# Reading a nanobody interface with aminodeoxychorismate/anthranilate synthase component 2

Bacterial target protein: MKVLLVDAFDSFVYVIEHYYSALGVETQVVRVNEDPLTRYREWQPDLLVLGPGPGTPQEHGYFNLLKNIDSSQPVFGVCLGHQAIGEYFGWQLTHAPTVQHGKFSNISHDGKGVFSGLPNPMRVVRYHSLVLQCSDRSNEIYMSAYDTTENNVMALRHRDRPIEGVQFHPESIGTEDGLKIIQNSLKLVSMFKNPKLLSSY

Starting nanobody: QVQLVESGGGLVQVGGSLRLSCVVSGSTFSGLPIGWYRQAPGKRREMVADIFENGGTNYAGSVKGRFTISRDNAKKTSYLQMNNVKPEDTGVYYCRLNFFEGYWGQGTQVTVSS

Modelled complex:
């Protein structure tokens, strides 16, 4: 199993890489300015992980990457990567009511996909000033988690493609069972290889 | 405009059952979790249960095993089945679309009598 991790200039990307490597998967990291689309095409990863980073998804070319990958490609987004997926599929990116700098939040989640077998509610660590808002113009993705205090979108899942994202940081020591989130993201690859499992989600 | 209308409240005896309904009109039901909350006089509004579009559910500890939340996405409706009700279940029950700013209904009164 091969994981390609896209680095949007965030030092926590190597913590995510370490966790995937500890699970026994072959991992490569590519920076957004090192032509991730060519790396994707040449290496053919089983899972593409869109990593955290400063700024907006558009500044880092995440839309071009999402546009040009295979429609069956498994994708997992973390923080900025989650925002990129949501915005690409028609949700709006906006300023959060409260800026989060390493603060704890409790989230309610649907207990499926990356959340399978995890506690609910679940404590997570957040580092962001932007959040997604759902849009009536999109019927391709749905909310899989929200924060219980301000009801911000905290996770999303695609209805038909093996794609999930989380707004919080599963790689942070403060995130409850964050390693299980990373481990569960590998299940997106199994869904790609068995489309019947995706339809039962 | 998104509107939420709760119904099915009323007087119910201790140990009895009641079914609440929440009908959502407007364009934002798809993709959003829907939650039931309650408020007793002089107390803060508290979450009772929520349900995600794909059927994932969560319950407050005080109602787990007695209440069942469900939804019908085609009818844009959520249901709260209240079984084995207790005096502490008395209050105004609200539904809410769990969205950035949240949309609330007007509420339906549930009164549990002994």
């Amino acid at each position: 199993m091969k994981v390609l991790l896209v680095d949007a200039f965030d030092s926590f990307v190597y913590v995510i890489e370490h966790y995937y490597s500890a699970l026994g998967v072959e991992t490569q990291v590519v920076r957004v300015n090192e032509d991730p689309l060519t790396r994707y095409r040449e290496w053919q990863p089983d899972l593409l992980v869109l990593g955290p980073g400063p700024g907006t998804p558009q500044e880092h070319g995440y839309f071009n990457l999402l546009k040009n990958i295979d429609s069956s490609q498994p994708v997992f987004g973390v923080c900025l990567g989650h925002q990129a997926i949501g915005e690409y599929f028609g949700w709006q990116l906006t300023h959060a009511p409260t800026v989060q700098h390493g603060k704890f939040s409790n989230i309610s989640h649907d207990g499926k996909g990356v959340f399978s077998g995890l506690p609910n509610p679940m404590r997570v660590v957040r580092y962001h000033s932007l959040v997604l808002q759902c849009s009536d113009r999109s019927n391709e993705i749905y909310m899989s988690a929200y924060d219980t205090t301000e009801n911000n979108v905290m996770a999303l899942r695609h209805r038909d493609r093996p794609i999930e994202g989380v707004q919080f940081h599963p790689e942070s020591i403060g995130t409850e069972d964050g390693l299980k989130i990373i481990q569960n993201s590998l299940k997106l690859v199994s869904m790609f290889k068995n489309p019947k499992l995706l339809s039962s989600y | 405009q998104v509107q939420l209308v709760e119904s099915g409240g009323g007087l119910v005896q201790v140990g009895g059952s009641l079914r609440l309904s929440c009908v959502v009109s407007g364009s934002t039901f798809s993709g959003l979790p829907i939650g039931w909350y309650r408020q007793a006089p002089g107390k803060r509004r508290e979450m009772v249960a929520d349900i995600f579009e794909n059927g994932g559910t969560n319950y407050a500890g005080s109602v787990k095993g007695r209440f069942t939340i469900s939804r019908d996405n085609a009818k844009k409706t959520s249901y709260l089945q209240m079984n084995n009700v207790k005096p502490e279940d008395t209050g105004v029950y609200y539904c809410r679309l769990n969205f950035f700013e949240g949309y609330w209904g007007q509420g339906t009164q549930v009164t549990v009598s002994s």

The site spans several target strands and their neighbouring loops. Initially, the nanobody's CDR1 lies by target C134, D136 and M143, CDR2 covers S108–D110 and S144–Y146, and CDR3 reaches P97, Q133 and N151. Numbering is sequential along each chain, without an antibody scheme.

Every structure and verdict here is a computed view of the interface, not a laboratory measurement. Mutations are always in the nanobody, and each mutant is built from and compared with the reference, the best design so far.

## CDR1 and the target's D136 loop

Should I expect S27A/T28D to leave binding intact, or change it?

Change it for the worse, by the prediction. A27 cannot make serine's hydrogen bond to target D136, and D28 only grazes that residue, which threonine holds through packing and a backbone hydrogen bond. Repulsion between the two aspartates may contribute. The starting design remains the reference.

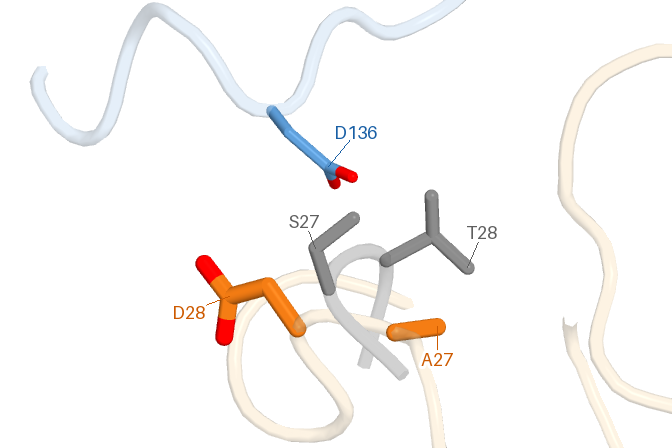
S27A/T28D beside target D136, with old side chains gray, new ones orange and target residues blue. The close-ups each come from a single predicted structure, whose polar contacts are dashed; some don't hold up in repeat predictions, and the text doesn't count them.

Does T28S/G31E/F99L compromise binding relative to the reference?

Yes, predicted binding suffers greatly. In the reference, binder T28 contacts target D136, binder G31 pairs backbones with target M143, and binder F99 rests against target Q133 and C134. The mutant cannot be placed reliably, so its contacts offer no explanation.

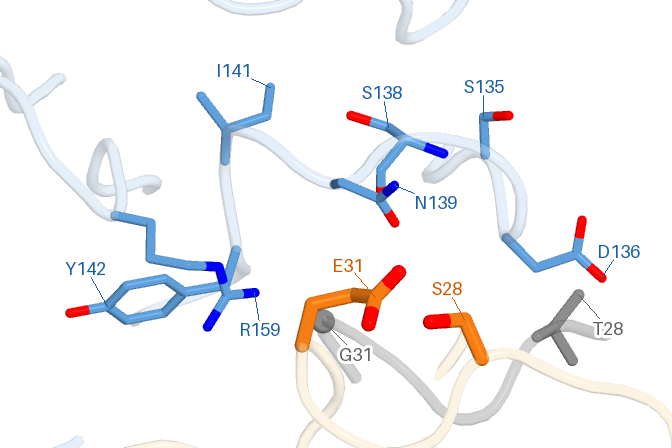
T28S and G31E near target S135, D136, Y142 and R159.

## Around target Y146, N151 and R159

With F52Y/N98H, is binding tightened or loosened?

Loosened greatly, by the look of the model. Binder F52 normally nestles among target S108–D110 and S144–Y146, while binder N98 also touches target Y146. The mutant has no dependable modelled position. An added hydroxyl or a bulkier histidine might crowd this patch, but their effects cannot be separated.

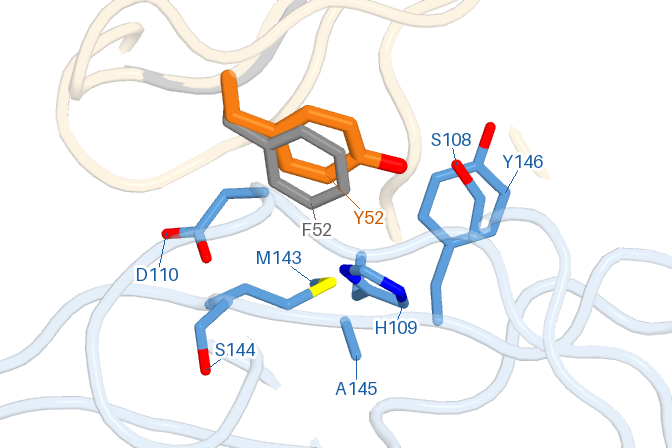
F52Y laid onto the reference pose, among target S108–D110 and M143–Y146.

Is the S30I/R96L mutant an improvement over the reference?

No, it is a predicted step backward. I30 lacks the hydroxyl that bonds to target R159, and L96 scarcely reaches target N151, where the longer arginine rests. Binder S27 also loses its hydrogen bond to target D136. Neither hydrophobic replacement appears to find compensating packing.

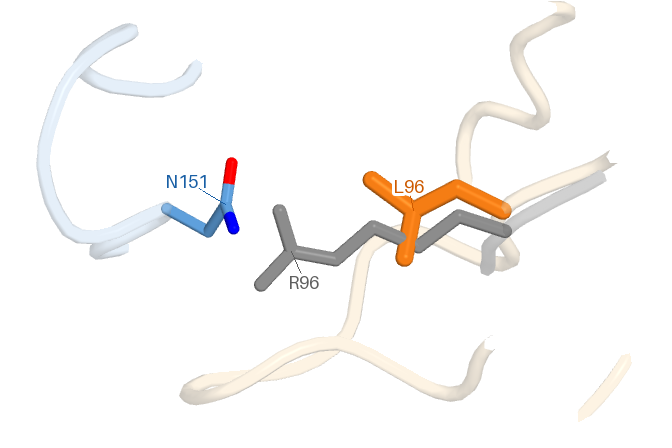
R96L beside target N151.

## The CDR3 and CDR1 flanks

What is the verdict on N98I/F100R: tighter, looser or the same?

Tighter, in the prediction, and this mutant becomes the reference. I98 keeps the contact with target Y146 and adds N151. R100 gives up phenylalanine's packing against target V131 and Q133 but retains P97, hydrogen-bonds to the H95 backbone and pairs backbones with N151. Binder E101 gains a hydrogen bond to target Q133, while binder F99 leaves target C134. Arginine plausibly suits this edge because its long stem can pack while its tip donates hydrogen bonds, though the gain belongs to the pair.

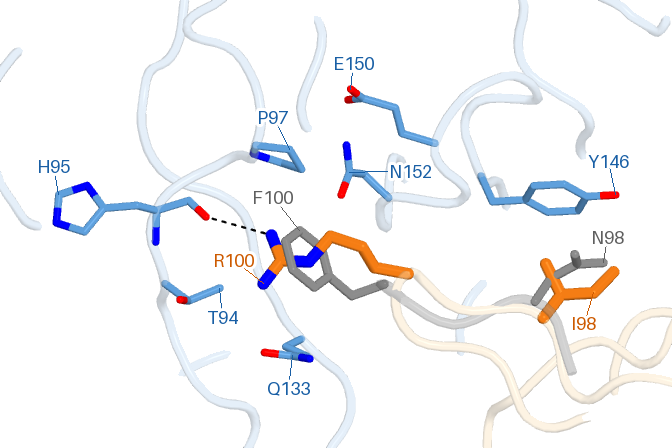
N98I/F100R among target T94, H95, P97, Q133 and Y146.

What is L32Y/E53T likely to do to binding?

Enhance it, according to the model, so both mutations carry forward. Y32 preserves leucine's packing against target C134 and adds a hydrogen bond to D136. T53 trades glutamate's salt bridge with target R159 for contact with Y142, and binder T28 gains a hydrogen bond to target D136. Together, these gains seem to outweigh the lost charge pair.

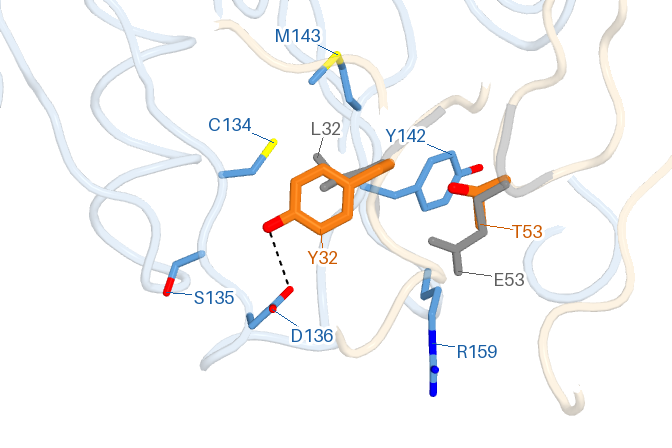
L32Y/E53T with target C134, D136, Y142 and R159.

Should I expect Y32L/P33Y to preserve binding, or change it?

Change it, much for the worse, in the prediction, and no reliable bound arrangement emerges. Y32L removes the group that bonds to target D136, while P33Y replaces a compact, rigid residue seated against target M143 and Y146. Earlier references accommodate leucine at 32, so suspicion falls on the large ring at 33, although it is not tested alone.

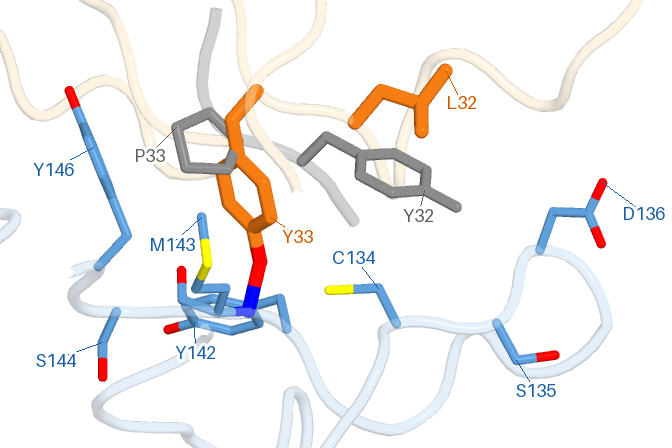
Y32L/P33Y near target C134, D136, M143 and Y146.

## Hydrogen bonds around the rim

Does N58L/R100L compromise binding relative to the reference?

Yes, modelled binding falls sharply, and the mutant's placement is uncertain. In the reference, binder N58 hydrogen-bonds to target S108, N120 and the H109 backbone, and binder R100 to the target H95 backbone. Leucine side chains can make none of these bonds, so either mutation could be costly.

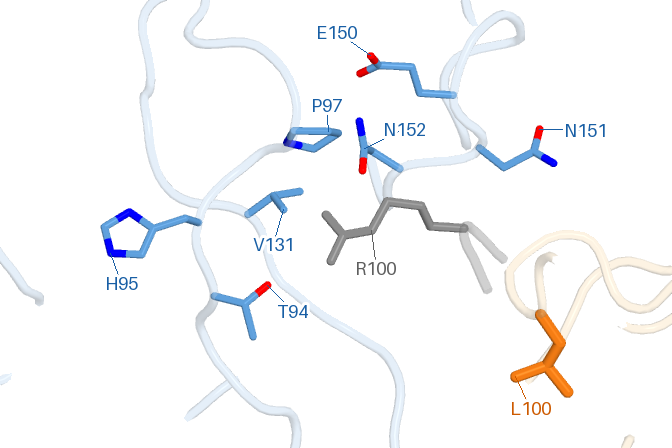
R100L laid onto the reference pose, near target T94, H95, P97 and N151.

With S27G/G31S, is binding tightened or loosened?

Seemingly neither: the prediction is about the same, and the reference stays. G27 loses the hydrogen bond to target D136. S31 keeps the backbone pairing with target M143 and adds contact with C134. The changes may offset each other, or both may matter little.

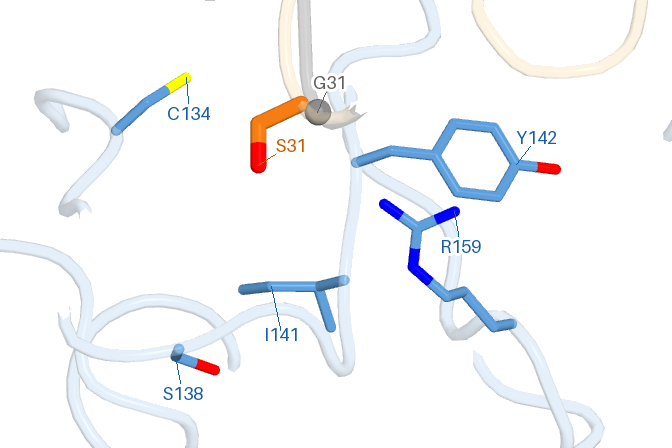
G31S near target C134, S138 and Y142.

Is Y32R/N58M/F99W an improvement over the reference?

No, it is a large predicted step backward. R32 still touches target C134 and replaces the hydrogen bond to D136 with a salt bridge. W99, like phenylalanine, only brushes the target. M58 lies against target S108, N120 and P121 but loses asparagine's hydrogen bonds. That loss is a plausible cause, consistent with the mutant carrying N58L, though neither mutant isolates it.

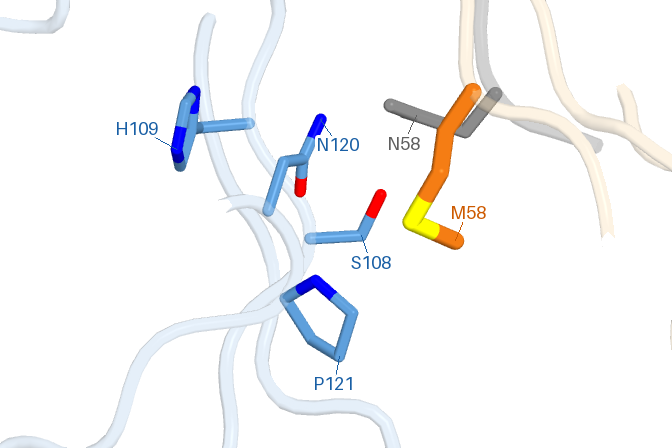
N58M among target S108, H109, N120 and P121.

## CDR2 and the target's D110 loop

What is S30F/F52V/G56M likely to do to binding?

Diminish it greatly, the model suggests, leaving no trustworthy pose. In the reference, binder S30 skims target Y142, and binder G56 skims target D110 and K112. Valine probably cannot fill the broad footprint of binder F52, and the added bulk at 30 or 56 could also interfere.

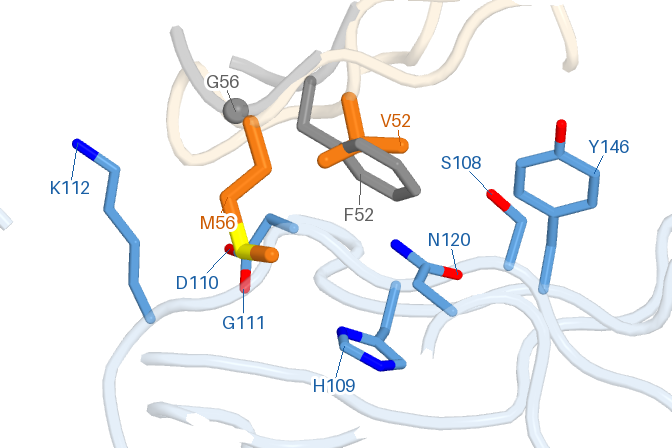
F52V and G56M laid onto the reference pose, near target S108, D110, K112 and Y146.

Should I expect T28V/G56S to leave binding intact, or change it?

Expect a large change for the worse. V28 stays against target D136 without threonine's hydrogen bond. S56 gains packing and a hydrogen bond to the backbone of target D110. Elsewhere, binder G31 and N54 lose backbone hydrogen bonds to target M143 and K112, respectively, and binder T53 leaves target Y142. These scattered losses suggest a shift in how the nanobody sits.

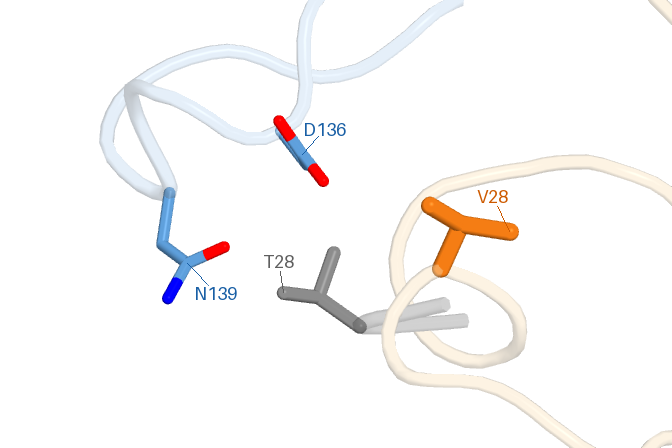
T28V beside target D136 and N139.

## The target's C134 loop and S108–Y146 patch

Does G31L/I34V/F99S compromise binding relative to the reference?

No, it is a predicted improvement and becomes the reference. L31 exchanges glycine's backbone pairing with target M143 for packing along C134, S135 and D136. S99 replaces a scarcely engaged ring and bonds through its backbone to target N151. Binder position 34 has no steady contact before or after.

Binder N58 adds packing against target N120, while binder T28, T53 and R100 lose, respectively, a hydrogen bond to target D136, contact with Y142 and backbone pairing with N151. Leucine's coverage of the loop may help repay these losses, but no single mutation can take the credit.

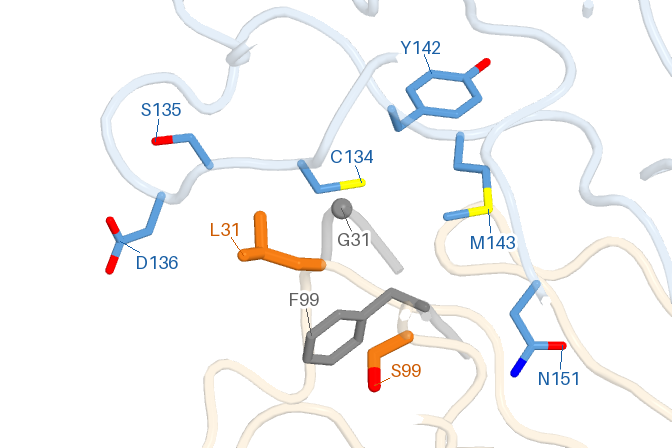
G31L and F99S with target C134–D136, M143 and N151.

Does D50L/G56Q compromise binding?

Yes, predicted binding weakens. L50 still touches target Y146 but loses aspartate's hydrogen bonds to S108 and Y146. Q56 makes fuller contact with target D110 and K112 than glycine does. Meanwhile, binder P33 loses contact with target Y146, and binder F52 with target S108 and A145. The two target hydroxyls probably prefer a polar partner.

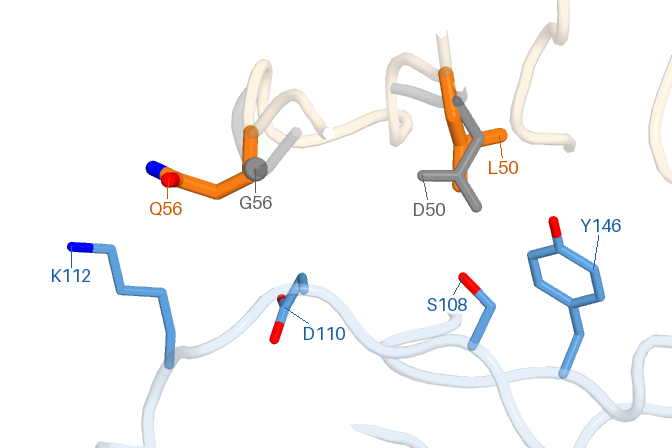
D50L/G56Q among target S108, D110, K112 and Y146.

With L31R/D50E/N58Q, is binding tightened or loosened?

Loosened greatly, by the computed result. R31 leaves target C134, bonds to the S135 and S138 backbones and restores pairing with M143. E50 retains aspartate's contacts, while Q58 bonds to target N120 but loses S108 and H109. Binder T53 regains target Y142, and binder F52 loses target A145. The longer CDR2 side chains may fit poorly, but the contacts do not readily explain so large a drop.

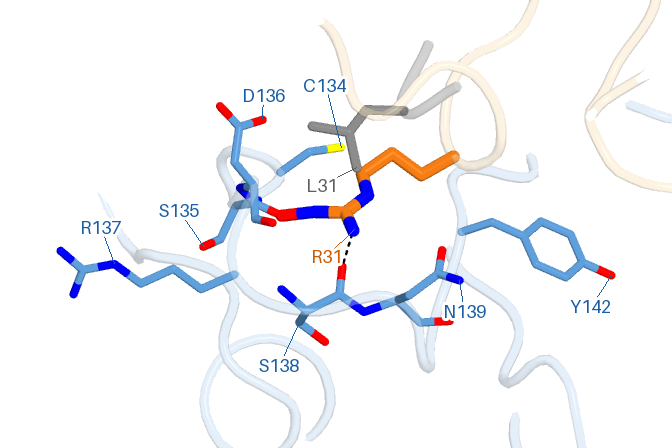
L31R beside target C134–N139 and Y142.

## What this target wants from a binder

The best design combines N98I/F100R, L32Y/E53T and G31L/I34V/F99S. Its predicted binding is far better than the starting design's, and its interface is modelled with confidence.

Final nanobody: QVQLVESGGGLVQVGGSLRLSCVVSGSTFSLYPVGWYRQAPGKRREMVADIFTNGGTNYAGSVKGRFTISRDNAKKTSYLQMNNVKPEDTGVYYCRLISREGYWGQGTQVTVSS

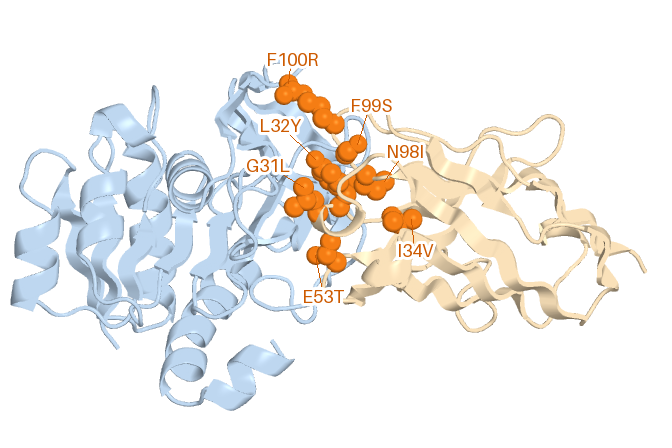
The final complex, with the target pale blue, the binder pale orange and side chains that differ from the start as orange spheres.

At the centre, the predictions favor keeping binder F52 as a broad aromatic contact, with compact P33 and hydrophobic I98 against target Y146. They also favor short polar side chains nearby: binder D50 for the hydroxyls of target S108 and Y146, and binder N58 for target S108, H109 and N120.

On the flanks, they favor binder T28, L31 and Y32 packed along the target's C134–D136 loop. Small binder S99 offers its backbone to target N151, and the long donor R100 lies on target P97 while bonding to T94 and the H95 backbone.

The predictions disfavor mutants that replace binder F52, enlarge P33 or G56, put acids at 28 or 31, or make 50 and 58 longer or hydrophobic. Because every mutant combines mutations, these preferences for individual positions remain inferences.